A binder for a site made of helices beside a sheet must solve two chemical problems at once: covering hydrophobic side chains closely, and giving the polar groups among them partners to replace the water they lose. The target here was a barstar (barnase inhibitor) domain-containing protein from an unclassified Butyrivibrio, and the binder was a helical miniprotein of 93 residues. All structures and binding effects described here were computed, and none was measured.

Target sequence: MTVISTIQRTTTRALNYCMSHEDQTMGQVFYIDLTGISSKEELQALLTKELPLPDYYGSNLDALYDVLTEQGEGWNLIFYNVTKITVDMENYLTKLQKMCKNAANECDNLQIRFFP

Starting binder: SVLLILKAIRRMYFLIKYKFEKHHIKKYVEGFLIFLRDLLEEVKKMGEEKLARFIEEQIKRVEKVLNSGASPEEIMRMLDEVKEMIEKEIASQ

Structure prediction before any mutation:
């Protein structure tokens, strides 16, 4: 049994135990590690790596808002290590968080969380 | 493959915290414990002794808090400690 299949099997058993029936219909989960992000370009590259963004994605927050609200039904985004971005990215992170809040409010089944 | 397993533990930690509801916090932590126990058995089969000891330490930490009748706040503090140890272990790879 491969390491990946072992991880998948153990994950599935744990989730079947602890999640409610409503939680069991949870859609795709995306994990976005913000450690060491030091530029808008690095953040956009990370997002393109971790999210299934369309080929026409414009690599900015307005473009991300459009994708989230148009194609993000059922998505669960988990941003973590939020405090490990560089200081000069704090304003952009604030804009990202504000845009994500607006997108999630627009879509009932889009959920986005930020963790330290 | 040690790094892959550590990252999976970290992802499970965040997934559990992402879905936390006050009324179900104990059940979510029990799910995390099931995950760790299953993973420990497989890691022992791989012969990864250092990783197995790391997972055993986390299992003991979780069990101690669950068996103590801990408050939600105490459970959250324990999970924060586990996350810190996971990040330290990942960084050491």
């Amino acid at each position: 049994m491969t390491v990946i299949s072992t991880i998948q099997r153990t994950t599935t058993r744990a989730l079947n135990y602890c999640m409610s029936h409503e939680d069991q219909t949870m859609g795709q989960v995306f994990y976005i590690d913000l450690t060491g992000i030091s530029s808008k370009e690095e953040l956009q590259a990370l997002l393109t790596k971790e999210l299934p963004l369309p080929d026409y994605y414009g690599s900015n927050l307005d473009a991300l808002y459009d994708v989230l609200t148009e194609q993000g039904e059922g998505w669960n985004l988990i941003f973590y290590n939020v405090t490990k971005i560089t200081v000069d990215m704090e304003n952009y992170l604030t804009k990202l968080q504000k845009m994500c809040k607006n997108a999630a409010n627009e879509c009932d089944n889009l959920q986005i969380r930020f963790f330290p | 493959s040690v790094l892959l397993i550590l990252k999976a533990i970290r992802r499970m930690y965040f997934l559990i915290k992402y879905k936390f509801e006050k009324h179900h916090i104990k059940k979510y932590v029990e799910g995390f414990l099931i995950f760790l126990r299953d993973l420990l058995e497989e890691v022992k089969k791989m012969g990864e002794e250092k990783l197995a000891r790391f997972i055993e330490e986390q299992i003991k930490r979780v069990e101690k808090v669950l068996n103590s009748g801990a408050s939600p706040e105490e459970i959250m503090r324990m999970l924060d400690e586990v996350k810190e140890m996971i990040e330290k272990e990942i960084a050491s790879q």

The binder's first helix lay across the target's helical region and sheet, its second followed the target's helix from Thr6 to Cys18, and its fourth reached a loop. Each round made changes to the template, the best binder so far.

Round 1 put valine in place of the binder's Leu4 and leucine in place of Phe35, and predicted affinity was lower. Phe35 had covered the target's Thr10 and Thr11, whereas leucine reached only Thr10. Val4 added the target's Ile7, but neighbouring first-helix contacts were lost.

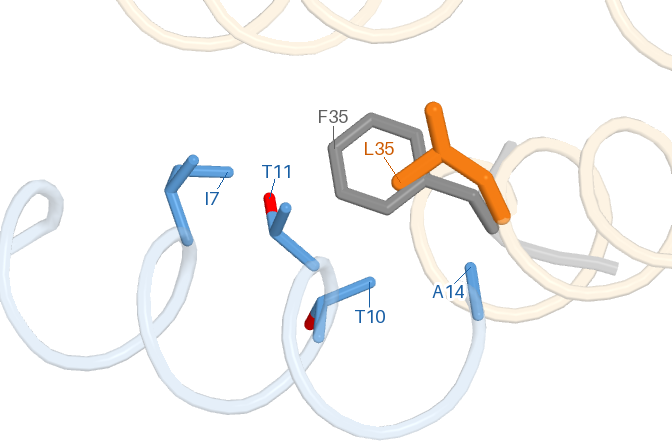
Leucine in place of Phe35 near the target's Thr10 and Thr11, with the old side chain gray, the new one orange and target residues blue. Here and below, any dashes link polar atoms that lie close in one sampled model; the discussion ignores those that don't recur across predictions.

With glutamine in place of Gly31 and histidine in place of Asp38, round 2 was expected to give a weaker binder. Glutamine pressed against the target's Ala14 and Leu15, which may have left too little room, and histidine gave up the salt bridge to the target's Arg13. The binder shifted.

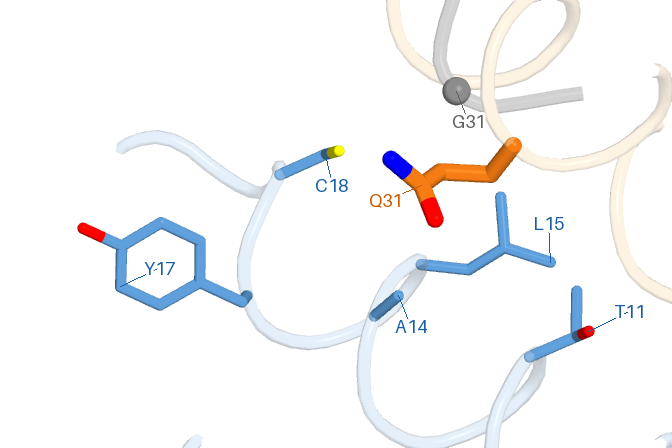
Glutamine in place of Gly31, with the target's Ala14, Leu15 and Cys18.

Round 3 combined threonine in place of Arg11, tryptophan in place of Phe14, valine in place of Met46 and isoleucine in place of Lys83. Predicted affinity was far lower, and no reliable complex emerged. Arg11 had rested on the target's Tyr31, and Phe14 on its Ile78, Tyr80 and Phe115, so two contacts with the sheet were disturbed together.

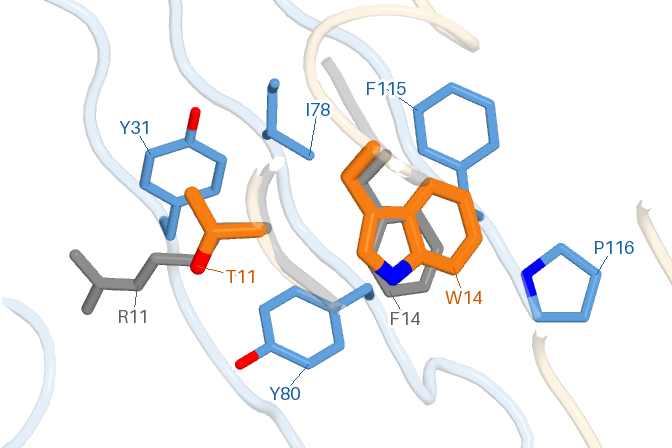
Tryptophan in place of Phe14 and threonine in place of Arg11, overlaid on the earlier pose by the target's Tyr31, Tyr80 and Phe115.

Glutamate in place of Arg10 and isoleucine in place of Leu15, in round 4, were predicted to be harmless but no improvement. Glutamate traded a hydrogen bond to the target's Tyr80 for one to Asn81, while approaching the like-charged Asp33. Isoleucine touched the target's Tyr31 instead of Leu15 and Met26. The template stayed.

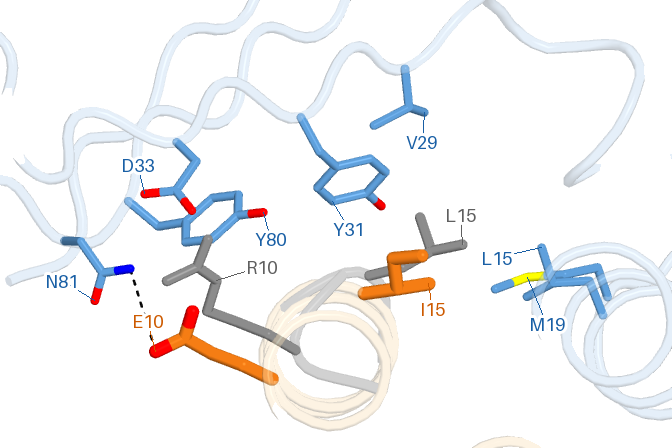
Isoleucine in place of Leu15 and glutamate in place of Arg10, with the target's Tyr31, Asp33 and Asn81.

Round 5 used isoleucine in place of Leu15, methionine in place of Glu30, tyrosine in place of Phe35 and lysine in place of Glu87. The set was predicted to be very harmful, leaving the binder's position uncertain. Methionine could not replace Glu30's hydrogen bond to the target's Tyr17, and tyrosine may have crowded the target's Thr10 and Thr11.

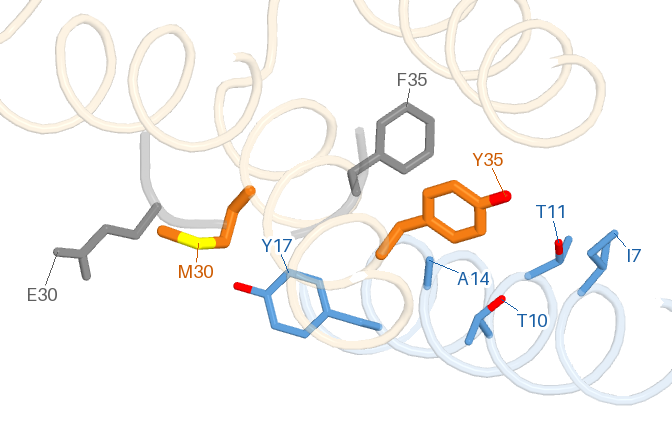
Tyrosine in place of Phe35 and methionine in place of Glu30, near the target's Thr10, Thr11 and Tyr17.

In round 6, arginine in place of Leu15 and phenylalanine in place of Lys19 made predicted affinity much lower. No dependable pose remained. Plausibly the chemistry was reversed at both positions: a charge faced the target's hydrophobic Leu15 and Met26, while a ring replaced the salt-bridge partner of its Asp23.

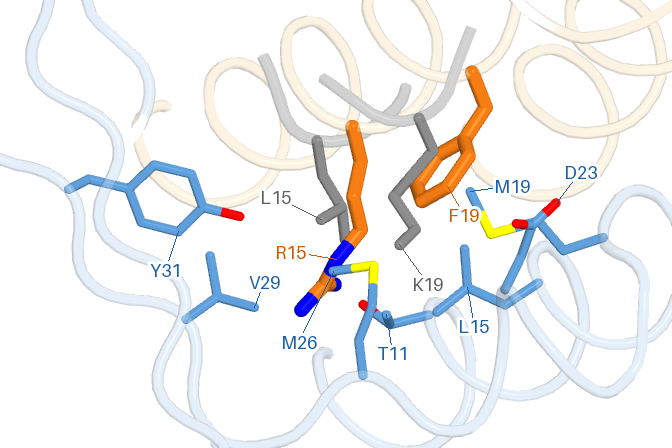
Arginine in place of Leu15 and phenylalanine in place of Lys19, with the target's Leu15, Asp23 and Met26.

Round 7 put tyrosine in place of Phe14 and aspartate in place of Glu42, and predicted affinity was higher. Tyrosine kept the ring against the target's Ile78, Tyr80 and Phe115, and aspartate kept both the contact with its Thr6 and the salt bridge to Arg9. These unchanged partners did not explain the gain. Both changes entered the template.

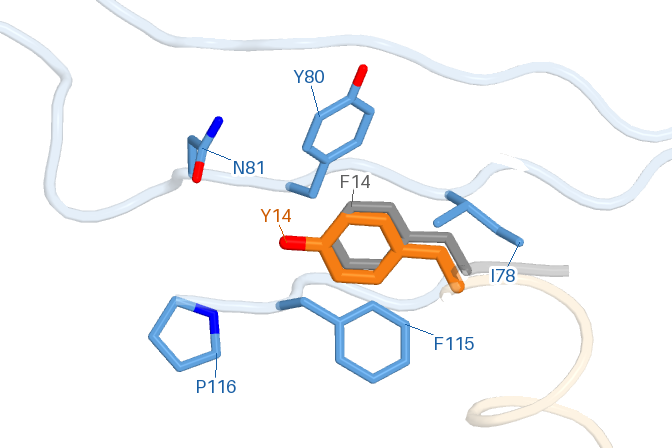
Tyrosine in place of Phe14, with the target's Ile78, Tyr80 and Phe115.

Round 8 brought serine in place of Arg11, valine in place of Glu21, asparagine in place of Lys27 and tyrosine in place of Phe35. A far weaker binder was expected, and it could not be placed reliably. Salt bridges from Arg11 to the target's Glu50 and from Glu21 to its Arg113 became impossible, and asparagine was probably too short to cover the target's Tyr17 and Cys18.

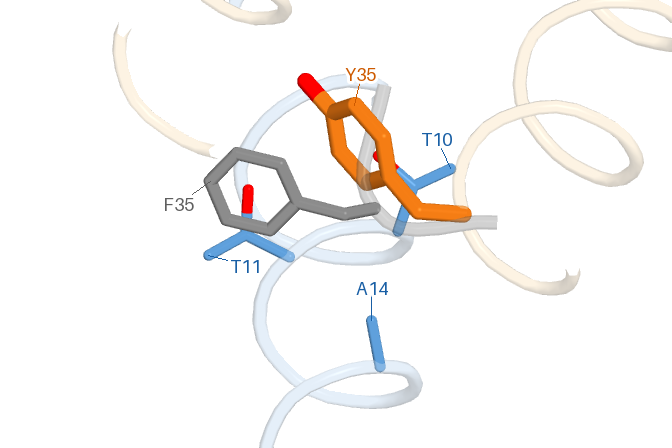
Tyrosine in place of Phe35, near the target's Thr10, Thr11 and Ala14.

Asparagine in place of Glu30 and proline in place of Glu87 were predicted to be harmful in round 9. Asparagine still touched the target's Tyr17 but lost the hydrogen bond. Proline made no lasting contact and, lacking a backbone NH, may have strained the fourth helix.

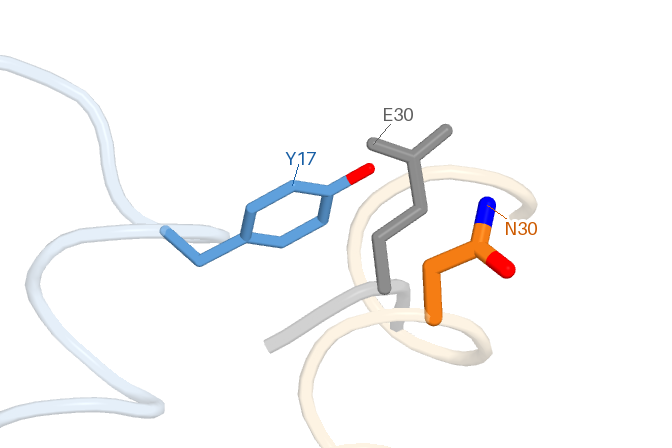
Asparagine in place of Glu30, beside the target's Tyr17.

For round 10, with methionine in place of Ile16 and phenylalanine in place of Glu87, predicted affinity was far lower. No trustworthy complex was found. Ile16 had only grazed the target's Cys18, and Glu87 its Asn81 and Lys84, so these contacts hardly explained the loss.

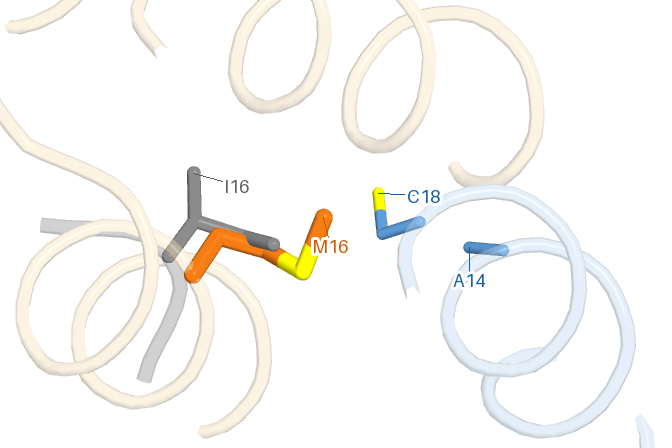
Methionine in place of Ile16, near the target's Ala14 and Cys18.

Round 11 put proline in place of Glu21 and alanine in place of Ile34, a pair predicted to be very harmful. The pose became uncertain. Glu21 had paired with the target's Arg113 from a loop, and Ile34 had leaned on its Tyr17; the replacements offered neither the charge nor the reach.

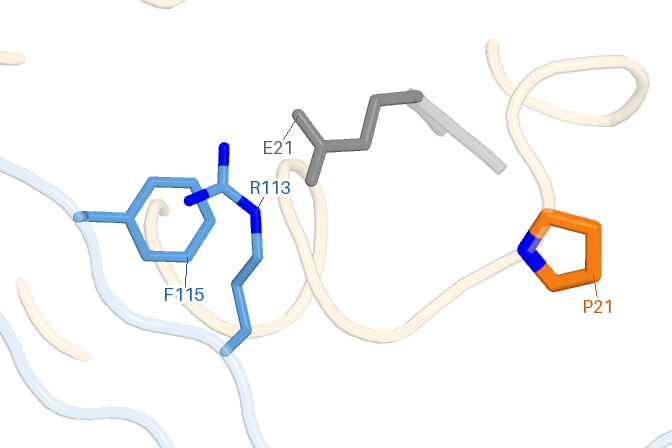
Proline in place of Glu21, overlaid on the earlier pose beside the target's Arg113 and Phe115.

Round 12 tried glycine in place of Lys17, methionine in place of Lys19, leucine in place of Ile34 and glutamate in place of Asp42. Predicted affinity was lower. Met19 and Leu34 each gained a neighbour, but glycine surrendered the packing against the target's Phe115, and Glu42 missed the salt bridge to its Arg9. Glycine also tends to destabilize helices.

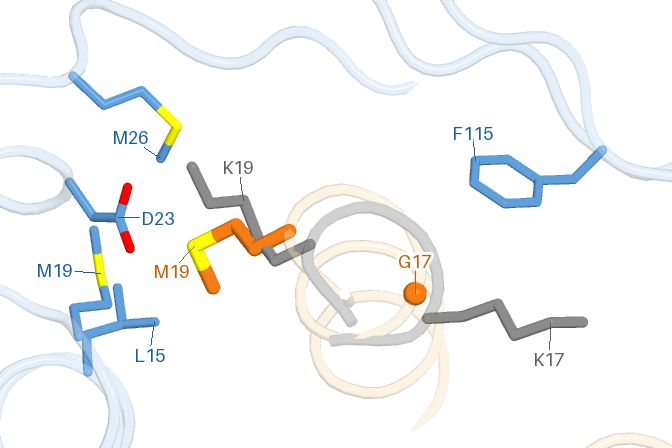
Methionine in place of Lys19 and glycine in place of Lys17, with the target's Met19, Met26 and Phe115.

With phenylalanine in place of Met12 and arginine in place of Lys19, round 13 was expected to give a stronger binder. The ring lay on the target's Ala14 and Leu15, where methionine had touched Thr11 and Leu15. Arginine kept the contact with the target's Met26 and added a salt bridge to Asp23, suiting a spot both hydrophobic and acidic. Both changes were carried forward.

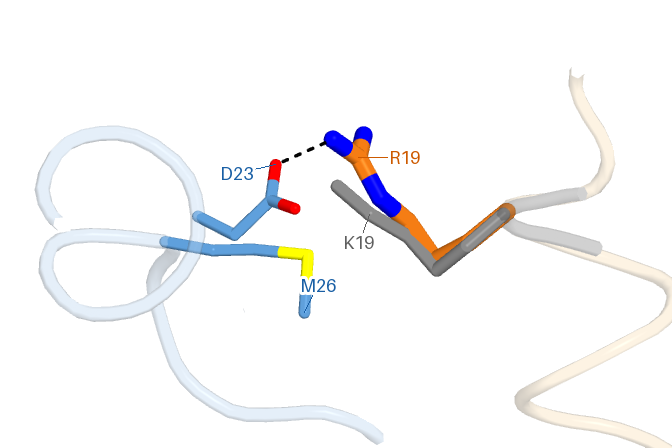
Arginine in place of Lys19, with the target's Asp23 and Met26.

Lysine in place of His24 and isoleucine in place of Leu39 made predicted affinity lower in round 14. Lysine merely brushed the target, and isoleucine met its Thr10 as leucine had. Elsewhere, the binder's Tyr28 lost its hydrogen bond to the target's Asp23, which may have contributed.

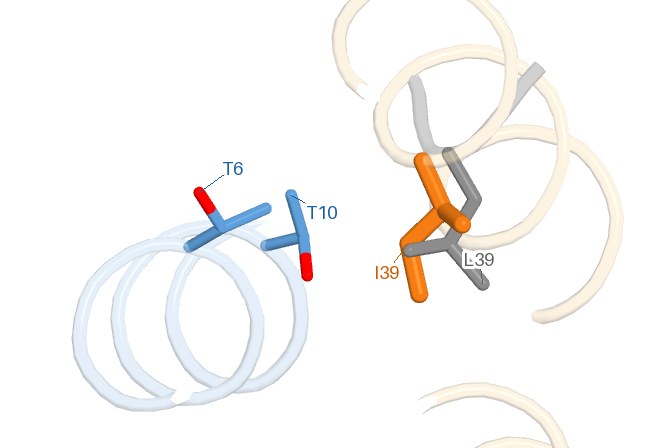
Isoleucine in place of Leu39, near the target's Thr6 and Thr10.

Round 15, with arginine in place of Lys22 and glutamine in place of Phe35, was expected to yield a weaker binder. Neither residue at position 22 held a steady contact. Glutamine touched the target's Thr10 and hydrogen-bonded to Thr11, but the binder's Arg19 lost its salt bridge and Arg10 its hydrogen bond.

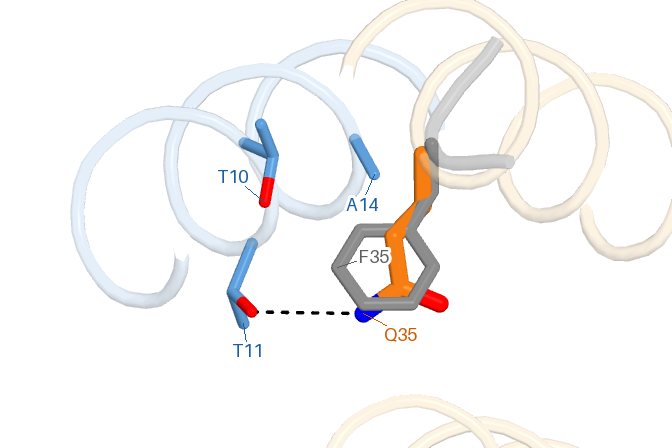
Glutamine in place of Phe35, with the target's Thr10 and Thr11.

Round 16 combined glutamate in place of Arg10, glutamine in place of Phe35, isoleucine in place of Leu39 and aspartate in place of Glu87. Together they were predicted to be helpful. Glu10 gave up arginine's salt bridge to the target's Asp33 but hydrogen-bonded to Asn81, which Glu87 had held, while Asp87 paired with the target's Lys84. Gln35 again bonded to the target's Thr11, and Ile39 stayed on Thr10. All four joined the template. Three had appeared in rounds without a gain, so context probably mattered, though Asp87 was never tested alone.

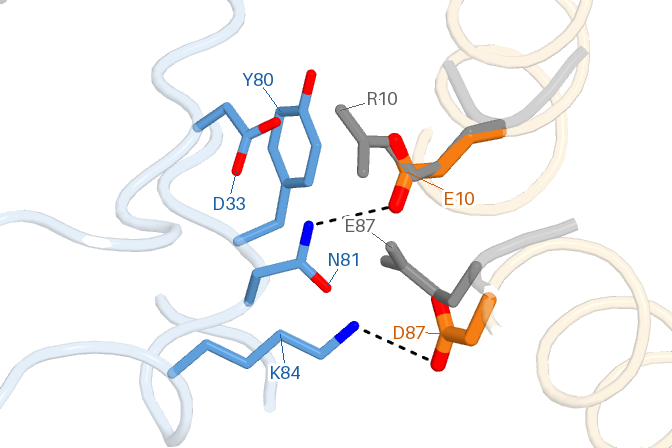
Glutamate in place of Arg10 and aspartate in place of Glu87, with the target's Asp33, Asn81 and Lys84.

In round 17, valine in place of Ser1 and tryptophan in place of Arg11 made predicted affinity far lower. No reliable arrangement was obtained. Ser1 had scarcely met the target, so suspicion fell on exchanging the flexible arginine beside the target's Tyr31 for a rigid ring.

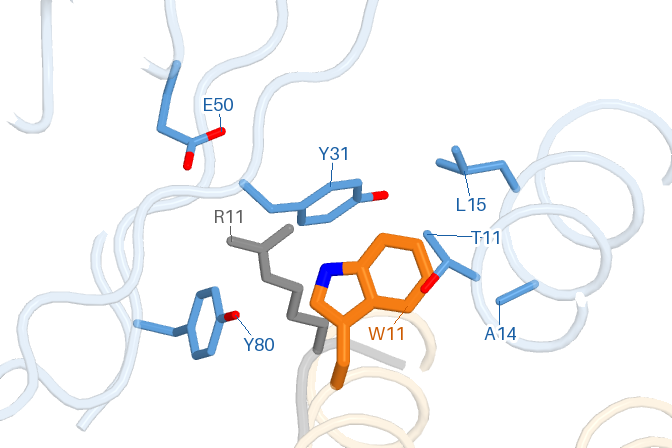
Tryptophan in place of Arg11, near the target's Tyr31 and Glu50.

Round 18 put alanine in place of Leu4, leucine in place of both Glu10 and Phe12, and tryptophan in place of Leu15. The result was expected to be a much weaker binder. Ala4 left the target's Val3 and Leu10 lost the bond to Asn81, though Leu12 kept phenylalanine's partners. Tryptophan reached the target's Cys18, Glu22 and Val29, and its bulk may have caused the accompanying shift of the binder.

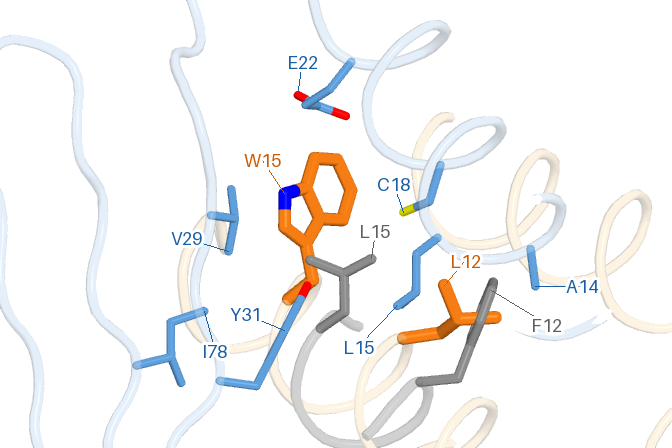
Tryptophan in place of Leu15 and leucine in place of Phe12, with the target's Ala14, Leu15, Cys18 and Val29.

The round 16 template was the best overall, with a confidently modelled interface and predicted affinity far higher than at the start. It carried Glu10, Phe12, Tyr14, Arg19, Gln35, Ile39, Asp42 and Asp87.

Final binder: SVLLILKAIERFYYLIKYRFEKHHIKKYVEGFLIQLRDILEDVKKMGEEKLARFIEEQIKRVEKVLNSGASPEEIMRMLDEVKEMIDKEIASQ

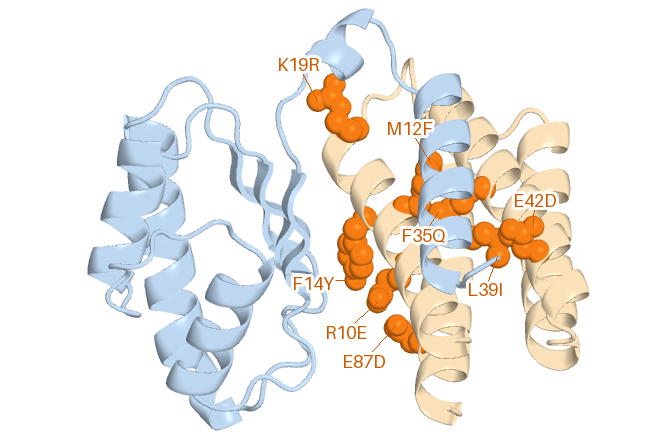
The final complex, with the target pale blue, the binder pale orange and side chains differing from the start as orange spheres.

Because changes always came in groups, the lessons for single positions remained inferences. On the first helix, the predictions favored aliphatic residues at 4 and 5 against the target's Val3, a ring at 12 over its Ala14 and Leu15, and tyrosines at 14 and 18 on its sheet around Phe115. Long basic side chains suited 11, 17 and 19, facing the target's Tyr31, Phe115 and Asp23 respectively.

On the second helix, they favored Lys27, Glu30 and Ile34 around the target's Tyr17, Tyr28 bonded to its Asp23, glutamine or phenylalanine at 35 by its threonines, and acids at 38 and 42 opposite its Arg13 and Arg9. An acid at 87 suited the target's Asn81 and Lys84 loop. The predictions argued against replacing Arg11, enlarging Gly31, placing tyrosine at 35, putting arginine or tryptophan at 15, and introducing proline at 21 or 87.